# Side-chain replacements in a minibinder for a terminase domain protein

The binder covers a mostly helical surface where aromatic and aliphatic side chains lie alongside charged ones. This surface belongs to the target, a terminase ATPase subunit N-terminal domain-containing protein from Nitrospirota.

Target sequence: MLYWTYSKQQIAAIFGVNRSTVYSWEGRGLPVRRPERSGRPAKVDFEEALRWFLDYEEIRGTSKEGLEILEKAIRERKAKYYG

Starting minibinder, 72 residues: DRLRVRIRSATFTAEVEVDRARDRAFLEARRNGSEEPLLALPLRLRFSSDRAARAMAERVARILYRYLAERQ

Backbone model:
């Protein structure tokens, strides 16, 4: 099976979003492969990105489970702050 | 409960099928006439409404089609 990897710019084009959106996704957990040697561009596997995108959309408020996860995280943060 | 979104050209077919009763979706991207798809992905996905499922299926079908076009 062929593995196809893309630049973050190519991923933006495939997903129909701005390049800055993909950078934001990286900060929120989009899987990006870093090369062993620095200076080479980061690469993104499309299937991994698609799976992450679907999980991200589900959490962002399209599902009850996603909302419950968010609410739990907020409660735990408040308890840590005041506890 | 079953929803199918398909984008088809002479060369490529991208399809998303959602079965809300089973909390499942199936994504497929293929070159027409090929026995082996370029991507065939079963997923467990739950949606809060039929509207949410349709919106996601339409968006994902477009993403799959652009993926096929990028490989040309």
């Amino acid at each position: 099976m062929l593995y196809w990897t893309y630049s973050k710019q190519q991923i933006a084009a495939i997903f129909g979003v701005n390049r800055s959106t993909v950078y934001s996704w990286e900060g929120r957990g989009l899987p990006v492969r870093r090369p062993e040697r620095s200076g080479r561009p980061a690469k993104v596997d499309f299937e991994e990105a698609l799976r992450w995108f679907l999980d991200y959309e589900e959490i962002r408020g399209t599902s009850k489970e996603g909302l419950e996860i968010l609410e739990k995280a907020i409660r735990e943060r408040k308890a840590k702050y005041y506890g | 409960d079953r929803l199918r979104v398909r984008i088809r050209s002479a060369t490529f077919t991208a399809e998303v099928e959602v079965d809300r009763a089973r909390d499942r979706a199936f994504l497929e991207a293929r070159r027409n006439g090929s026995e082996e798809p370029l991507l065939a992905l079963p997923l467990r996905l739950r949606f809060s409404s039929d509207r949410a499922a349709r919106a996601m299926a339409e968006r994902v079908a477009r993403i799959l089609y652009r993926y096929l076009a990028e490989r040309q």

All structures and effects on binding are computed by a model, not measured. Each candidate is made from, and compared with, the best design so far, called the working design.

## E70D

Glu70, in the binder's helix, touches target Ile14. What does shortening it to aspartate do?

Predicted affinity falls. Asp70 hydrogen-bonds to target Tyr6 but leaves Ile14, perhaps because the shorter acid offers less nonpolar surface.

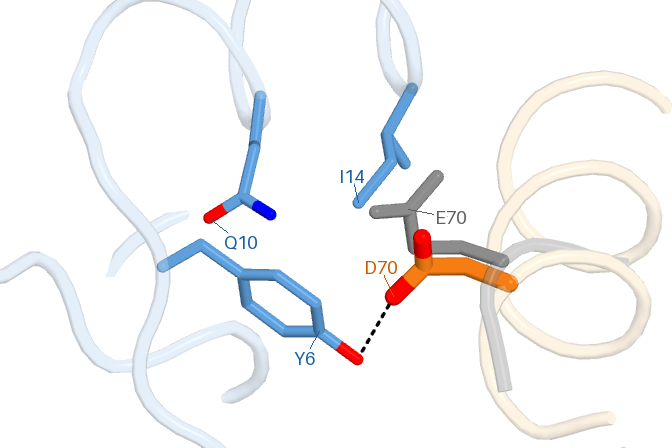
E70D near target Tyr6, Gln10 and Ile14, with the old side chain gray, the new one orange and target residues blue. Dashes in these pictures mark polar contacts in a single prediction; only those that persist from model to model count as bonds in the text.

## R66E

The binder's helical Arg66 also rests against target Ile14. What if its charge is reversed?

The candidate ranks about the same and is not kept. Glu66 forms a salt bridge with target Arg51 in a different binding arrangement, which may offset the lost contact.

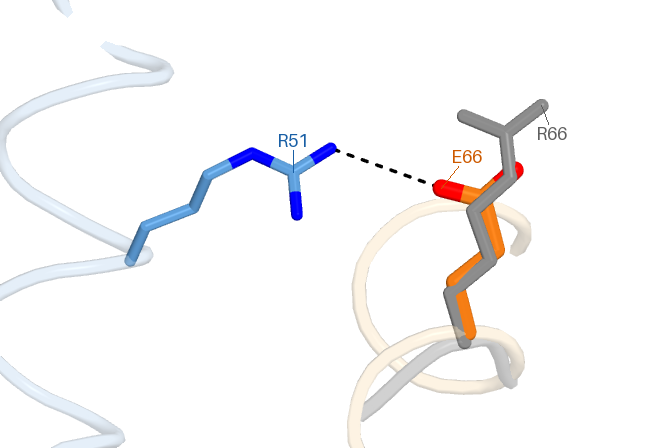
R66E beside target Arg51, with the old binder laid onto the new pose.

## Y67I

Tyr67, on the binder's helix, meets target Tyr6 and Phe46. Can isoleucine take its place?

The modelled interface deteriorates sharply, and the binder can no longer be placed reliably. A small, branched side chain probably cannot stand in for a ring among these aromatics.

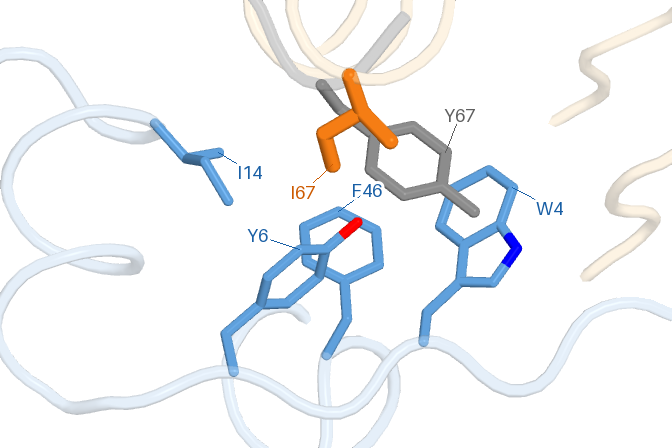
Y67I with target Trp4, Tyr6, Ile14 and Phe46.

## L27Q

From the binder's third strand, Leu27 touches target Leu50. How does glutamine fare here?

Predicted affinity is far lower. No dependable binding arrangement emerges, possibly because a polar amide is costly to bury against leucine.

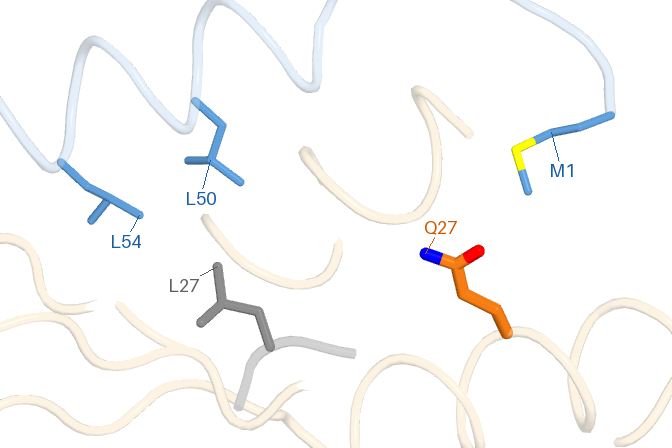
L27Q laid onto the earlier pose, near target Met1, Leu50 and Leu54.

## L45V

Binder Leu45 reaches from a loop to target Leu54. What happens with the smaller valine?

This candidate ranks lower. Val45 makes no lasting target contact, the binder shifts, and its Leu41 leaves target Arg51. Valine seems too short to span the gap.

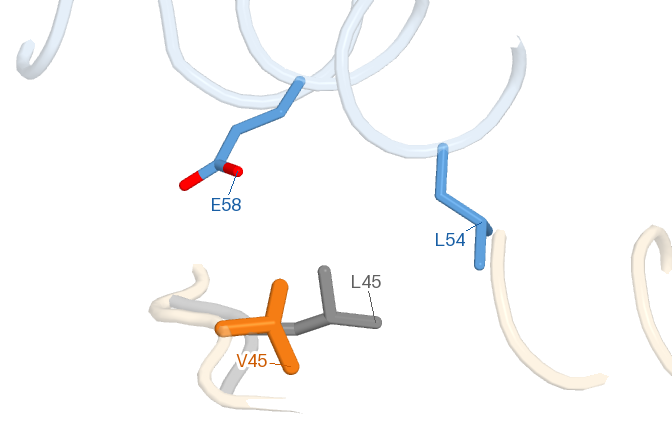
L45V near target Leu54 and Glu58.

## E70A

What if binder Glu70, next to target Ile14, is trimmed to alanine?

Predicted affinity rises, and E70A joins the working design. Ala70 still touches Ile14. Given the aspartate result, this spot appears to favor nonpolar contact without an acidic group.

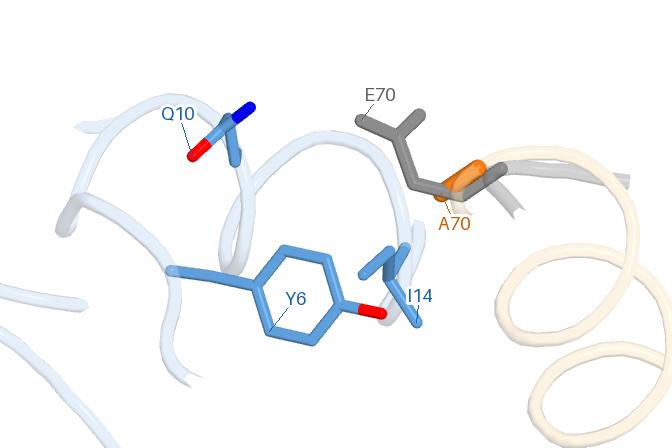
E70A near target Tyr6, Gln10 and Ile14.

## L41F and R66W

Leu41, on the binder's fourth strand, contacts target Glu47 and Arg51, while binder Arg66 meets target Ile14. What comes of making both aromatic?

The pair ranks far lower, with no reliable placement of the binder. Added bulk may crowd the interface, but neither replacement can be blamed alone.

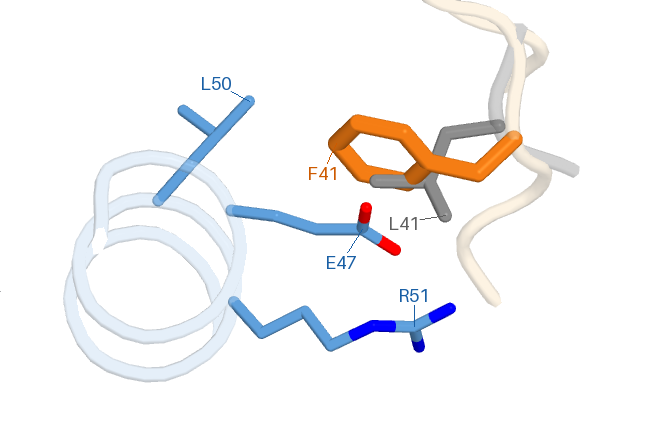
L41F laid onto the earlier pose, near target Glu47, Leu50 and Arg51.

## R59L

The binder's helical Arg59 lies against target Phe53 and forms a salt bridge with Glu57, though the target's positive Arg60 is close. How does uncharged leucine compare?

Predicted affinity falls steeply. Leu59 touches target Phe53 and Ile74, and the binder shifts, bringing its Leu38 and Tyr67 against target Trp4. The lost salt bridge likely outweighs these gains and any relief from repulsion.

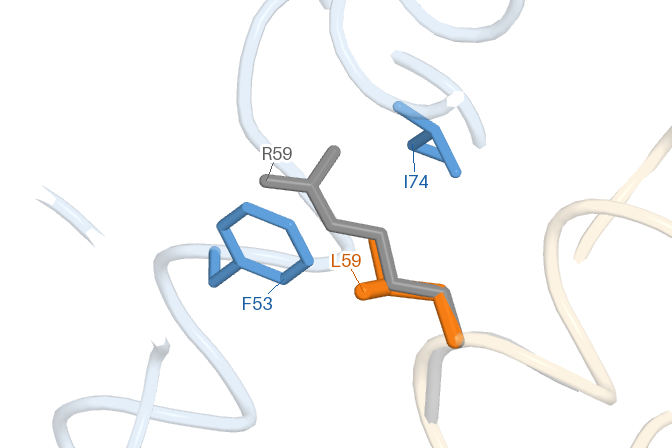
R59L near target Phe53 and Ile74, with the old binder laid onto the new pose.

## Y67L

Does leucine suit the site where binder Tyr67 meets target Tyr6 and Phe46?

The candidate ranks far lower. Leu67 reaches target Trp4, Tyr6, Ile14 and Phe46, while binder Ala70 loses Ile14. These contacts hardly explain so large a drop, but the missing ring may.

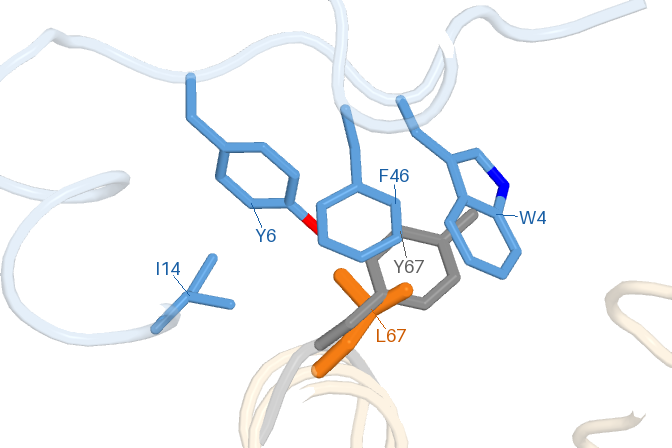
Y67L with target Trp4, Tyr6, Ile14 and Phe46.

## I63E

Ile63, in the binder's helix, nestles among target Phe15, Phe46 and Phe53. What does glutamate do there?

The modelled interface deteriorates severely, leaving the binder's position uncertain. Burying a charge among phenylalanines is the likely cost.

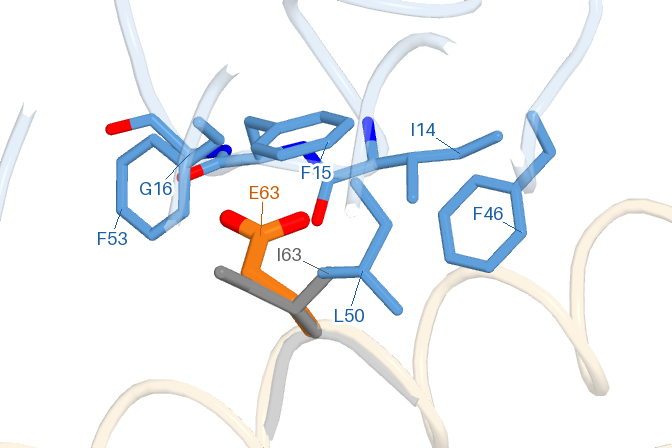
I63E laid onto the earlier pose, near target Phe15, Phe46 and Phe53.

## I63W

Would tryptophan suit the target phenylalanines around binder Ile63?

Predicted affinity is much lower. The binder docks differently, with Trp63 against target Leu50, Arg51 and Leu54, suggesting that the double ring cannot fit the original site.

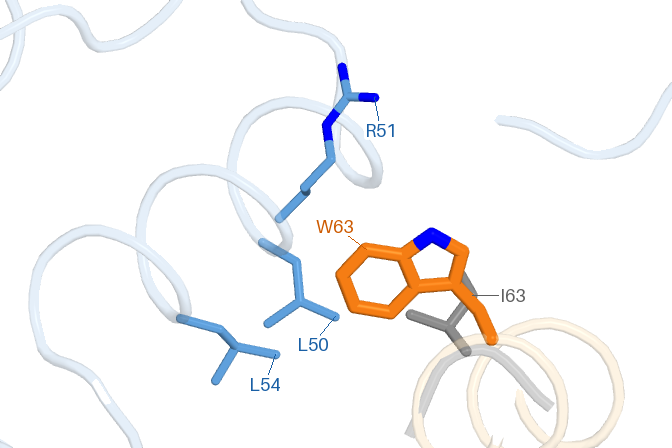
I63W near target Leu50, Arg51 and Leu54, with the old binder laid onto the new pose.

## I63F

What about replacing binder Ile63 with phenylalanine, matching its three target neighbors?

It ranks lower, though less drastically than tryptophan. The arrangement again changes, and Phe63 meets target Leu50 and Arg51. The original site seems to need compactness as well as hydrophobicity.

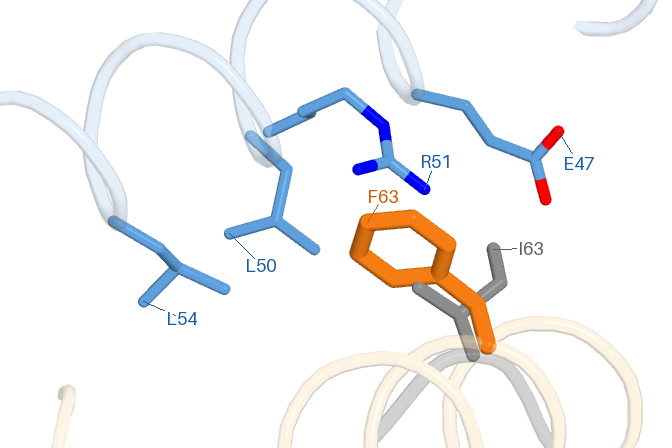
I63F near target Glu47, Leu50, Arg51 and Leu54, with the old binder laid onto the new pose.

## Y67W

What follows when binder Tyr67, beside target Tyr6 and Phe46, grows into tryptophan?

The modelled interface improves, and Y67W is carried forward with E70A. Trp67 keeps both contacts, adds target Trp4 and Ile14, and hydrogen-bonds to Tyr6. Since leucine reaches the same residues, the broad ring and hydrogen bond probably make the difference.

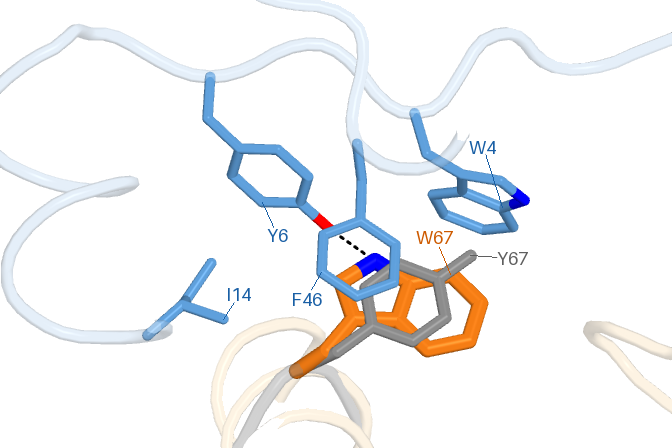
Y67W with target Trp4, Tyr6, Ile14 and Phe46.

## L64Y

The binder's helical Leu64 also touches target Phe46. How does tyrosine do in its place?

Predicted affinity falls sharply, and no trustworthy arrangement is found. There may be no room for the ring, or no partner for its hydroxyl.

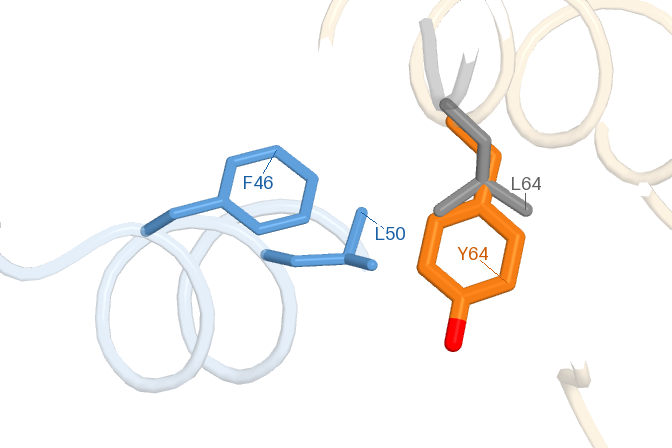
L64Y near target Phe46 and Leu50.

## L43R and R71F

Leu43, on the binder's fourth strand, touches target Leu54, and Arg71, at the binder helix's end, touches target Trp4. What if the first gains a charge and the second turns aromatic?

The candidate ranks higher, and both replacements enter the working design. Arg43 lies along target Arg51 and Leu54 and forms a salt bridge with Asp55, despite Arg51's like charge. Phe71 meets target Tyr6, Gln10 and Ile14, while binder Leu41 loses target Glu47. The gain could come from the salt bridge, the ring or both.

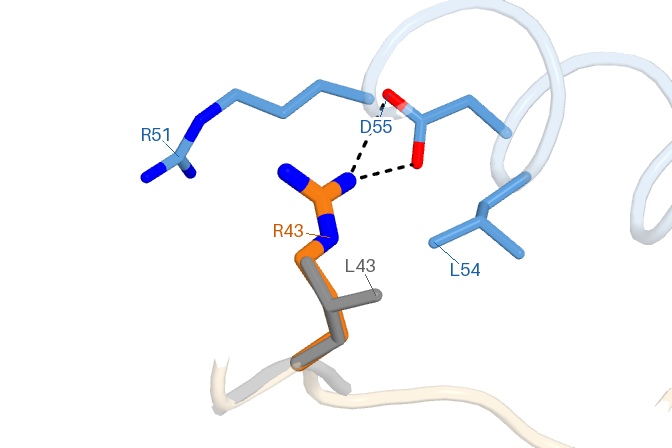
L43R near target Arg51, Leu54 and Asp55, with the old binder laid onto the new pose.

## L39I

Leu39, on the binder's fourth strand, now contacts target Phe46 and Leu50. Does switching to its isomer matter?

Predicted affinity is essentially unchanged, so leucine stays. Ile39 keeps Phe46 and trades Leu50 for target Trp4, while binder Ser48 gains contact and a hydrogen bond with target Glu65. These changes may cancel out.

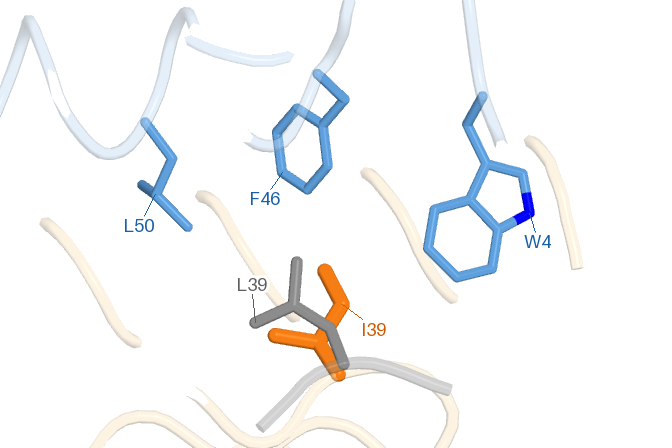
L39I near target Trp4, Phe46 and Leu50.

## L39I and L41I

Binder Leu39 touches target Phe46 and Leu50, and binder Leu41 touches target Leu50 and Arg51. What if both become isoleucine?

The ranking holds about level, and neither replacement is kept. Ile39 meets target Trp4 and Phe46, Ile41 meets target Glu47 and Arg51, and binder Arg43 no longer rests against Arg51. These strand positions apparently tolerate altered branching.

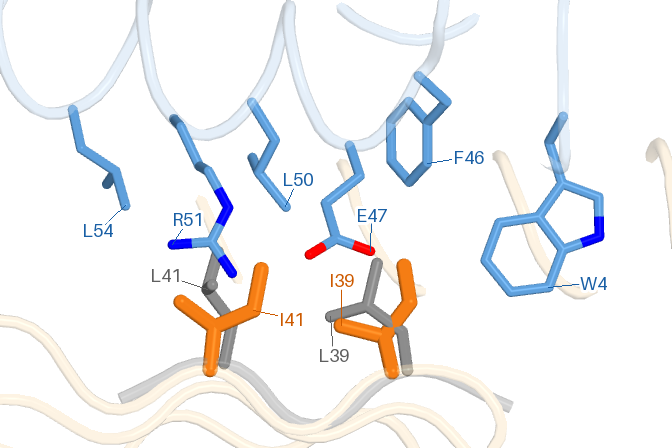
L39I and L41I near target Trp4, Phe46, Glu47, Leu50 and Arg51.

## The final design and what this target wants

The best design carries L43R, Y67W, E70A and R71F. Its interface is modelled with confidence, and its predicted affinity is far higher than at the start.

Final sequence: DRLRVRIRSATFTAEVEVDRARDRAFLEARRNGSEEPLLALPRRLRFSSDRAARAMAERVARILYRWLAAFQ

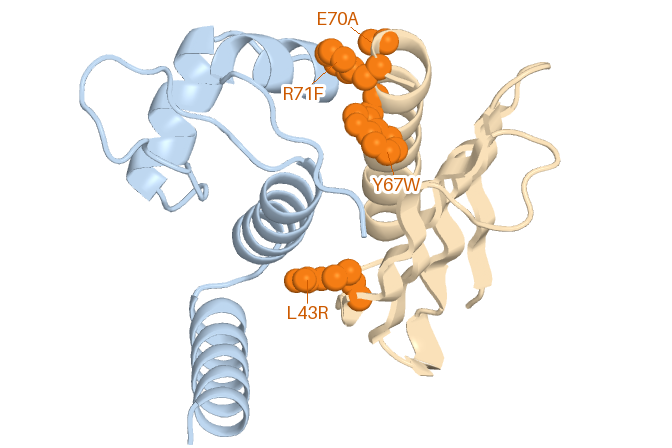
The final complex, with the target pale blue, the binder pale orange and side chains that differ from the start as orange spheres.

The predictions favor an aliphatic core on the binder: Ile63 among target Phe15, Phe46 and Phe53, Leu64 against Phe46, and leucines at binder positions 27 and 45 covering target Leu50 and Leu54. Binder positions 39 and 41 also tolerate isoleucine.

Near target Tyr6 and Ile14, they favor a large aromatic at binder position 67 and a small, uncharged residue at 70. On the charged side, binder Arg59 pairs with target Glu57. Binder Arg43, which pairs with target Asp55, and binder Phe71 are supported only as a combination.

The predictions argue against charge or rings at binder position 63, tyrosine at 64, glutamine at 27, valine at 45, leucine at 59, aliphatic residues at 67, aspartate at 70, and bulky aromatics at 41 and 66 together.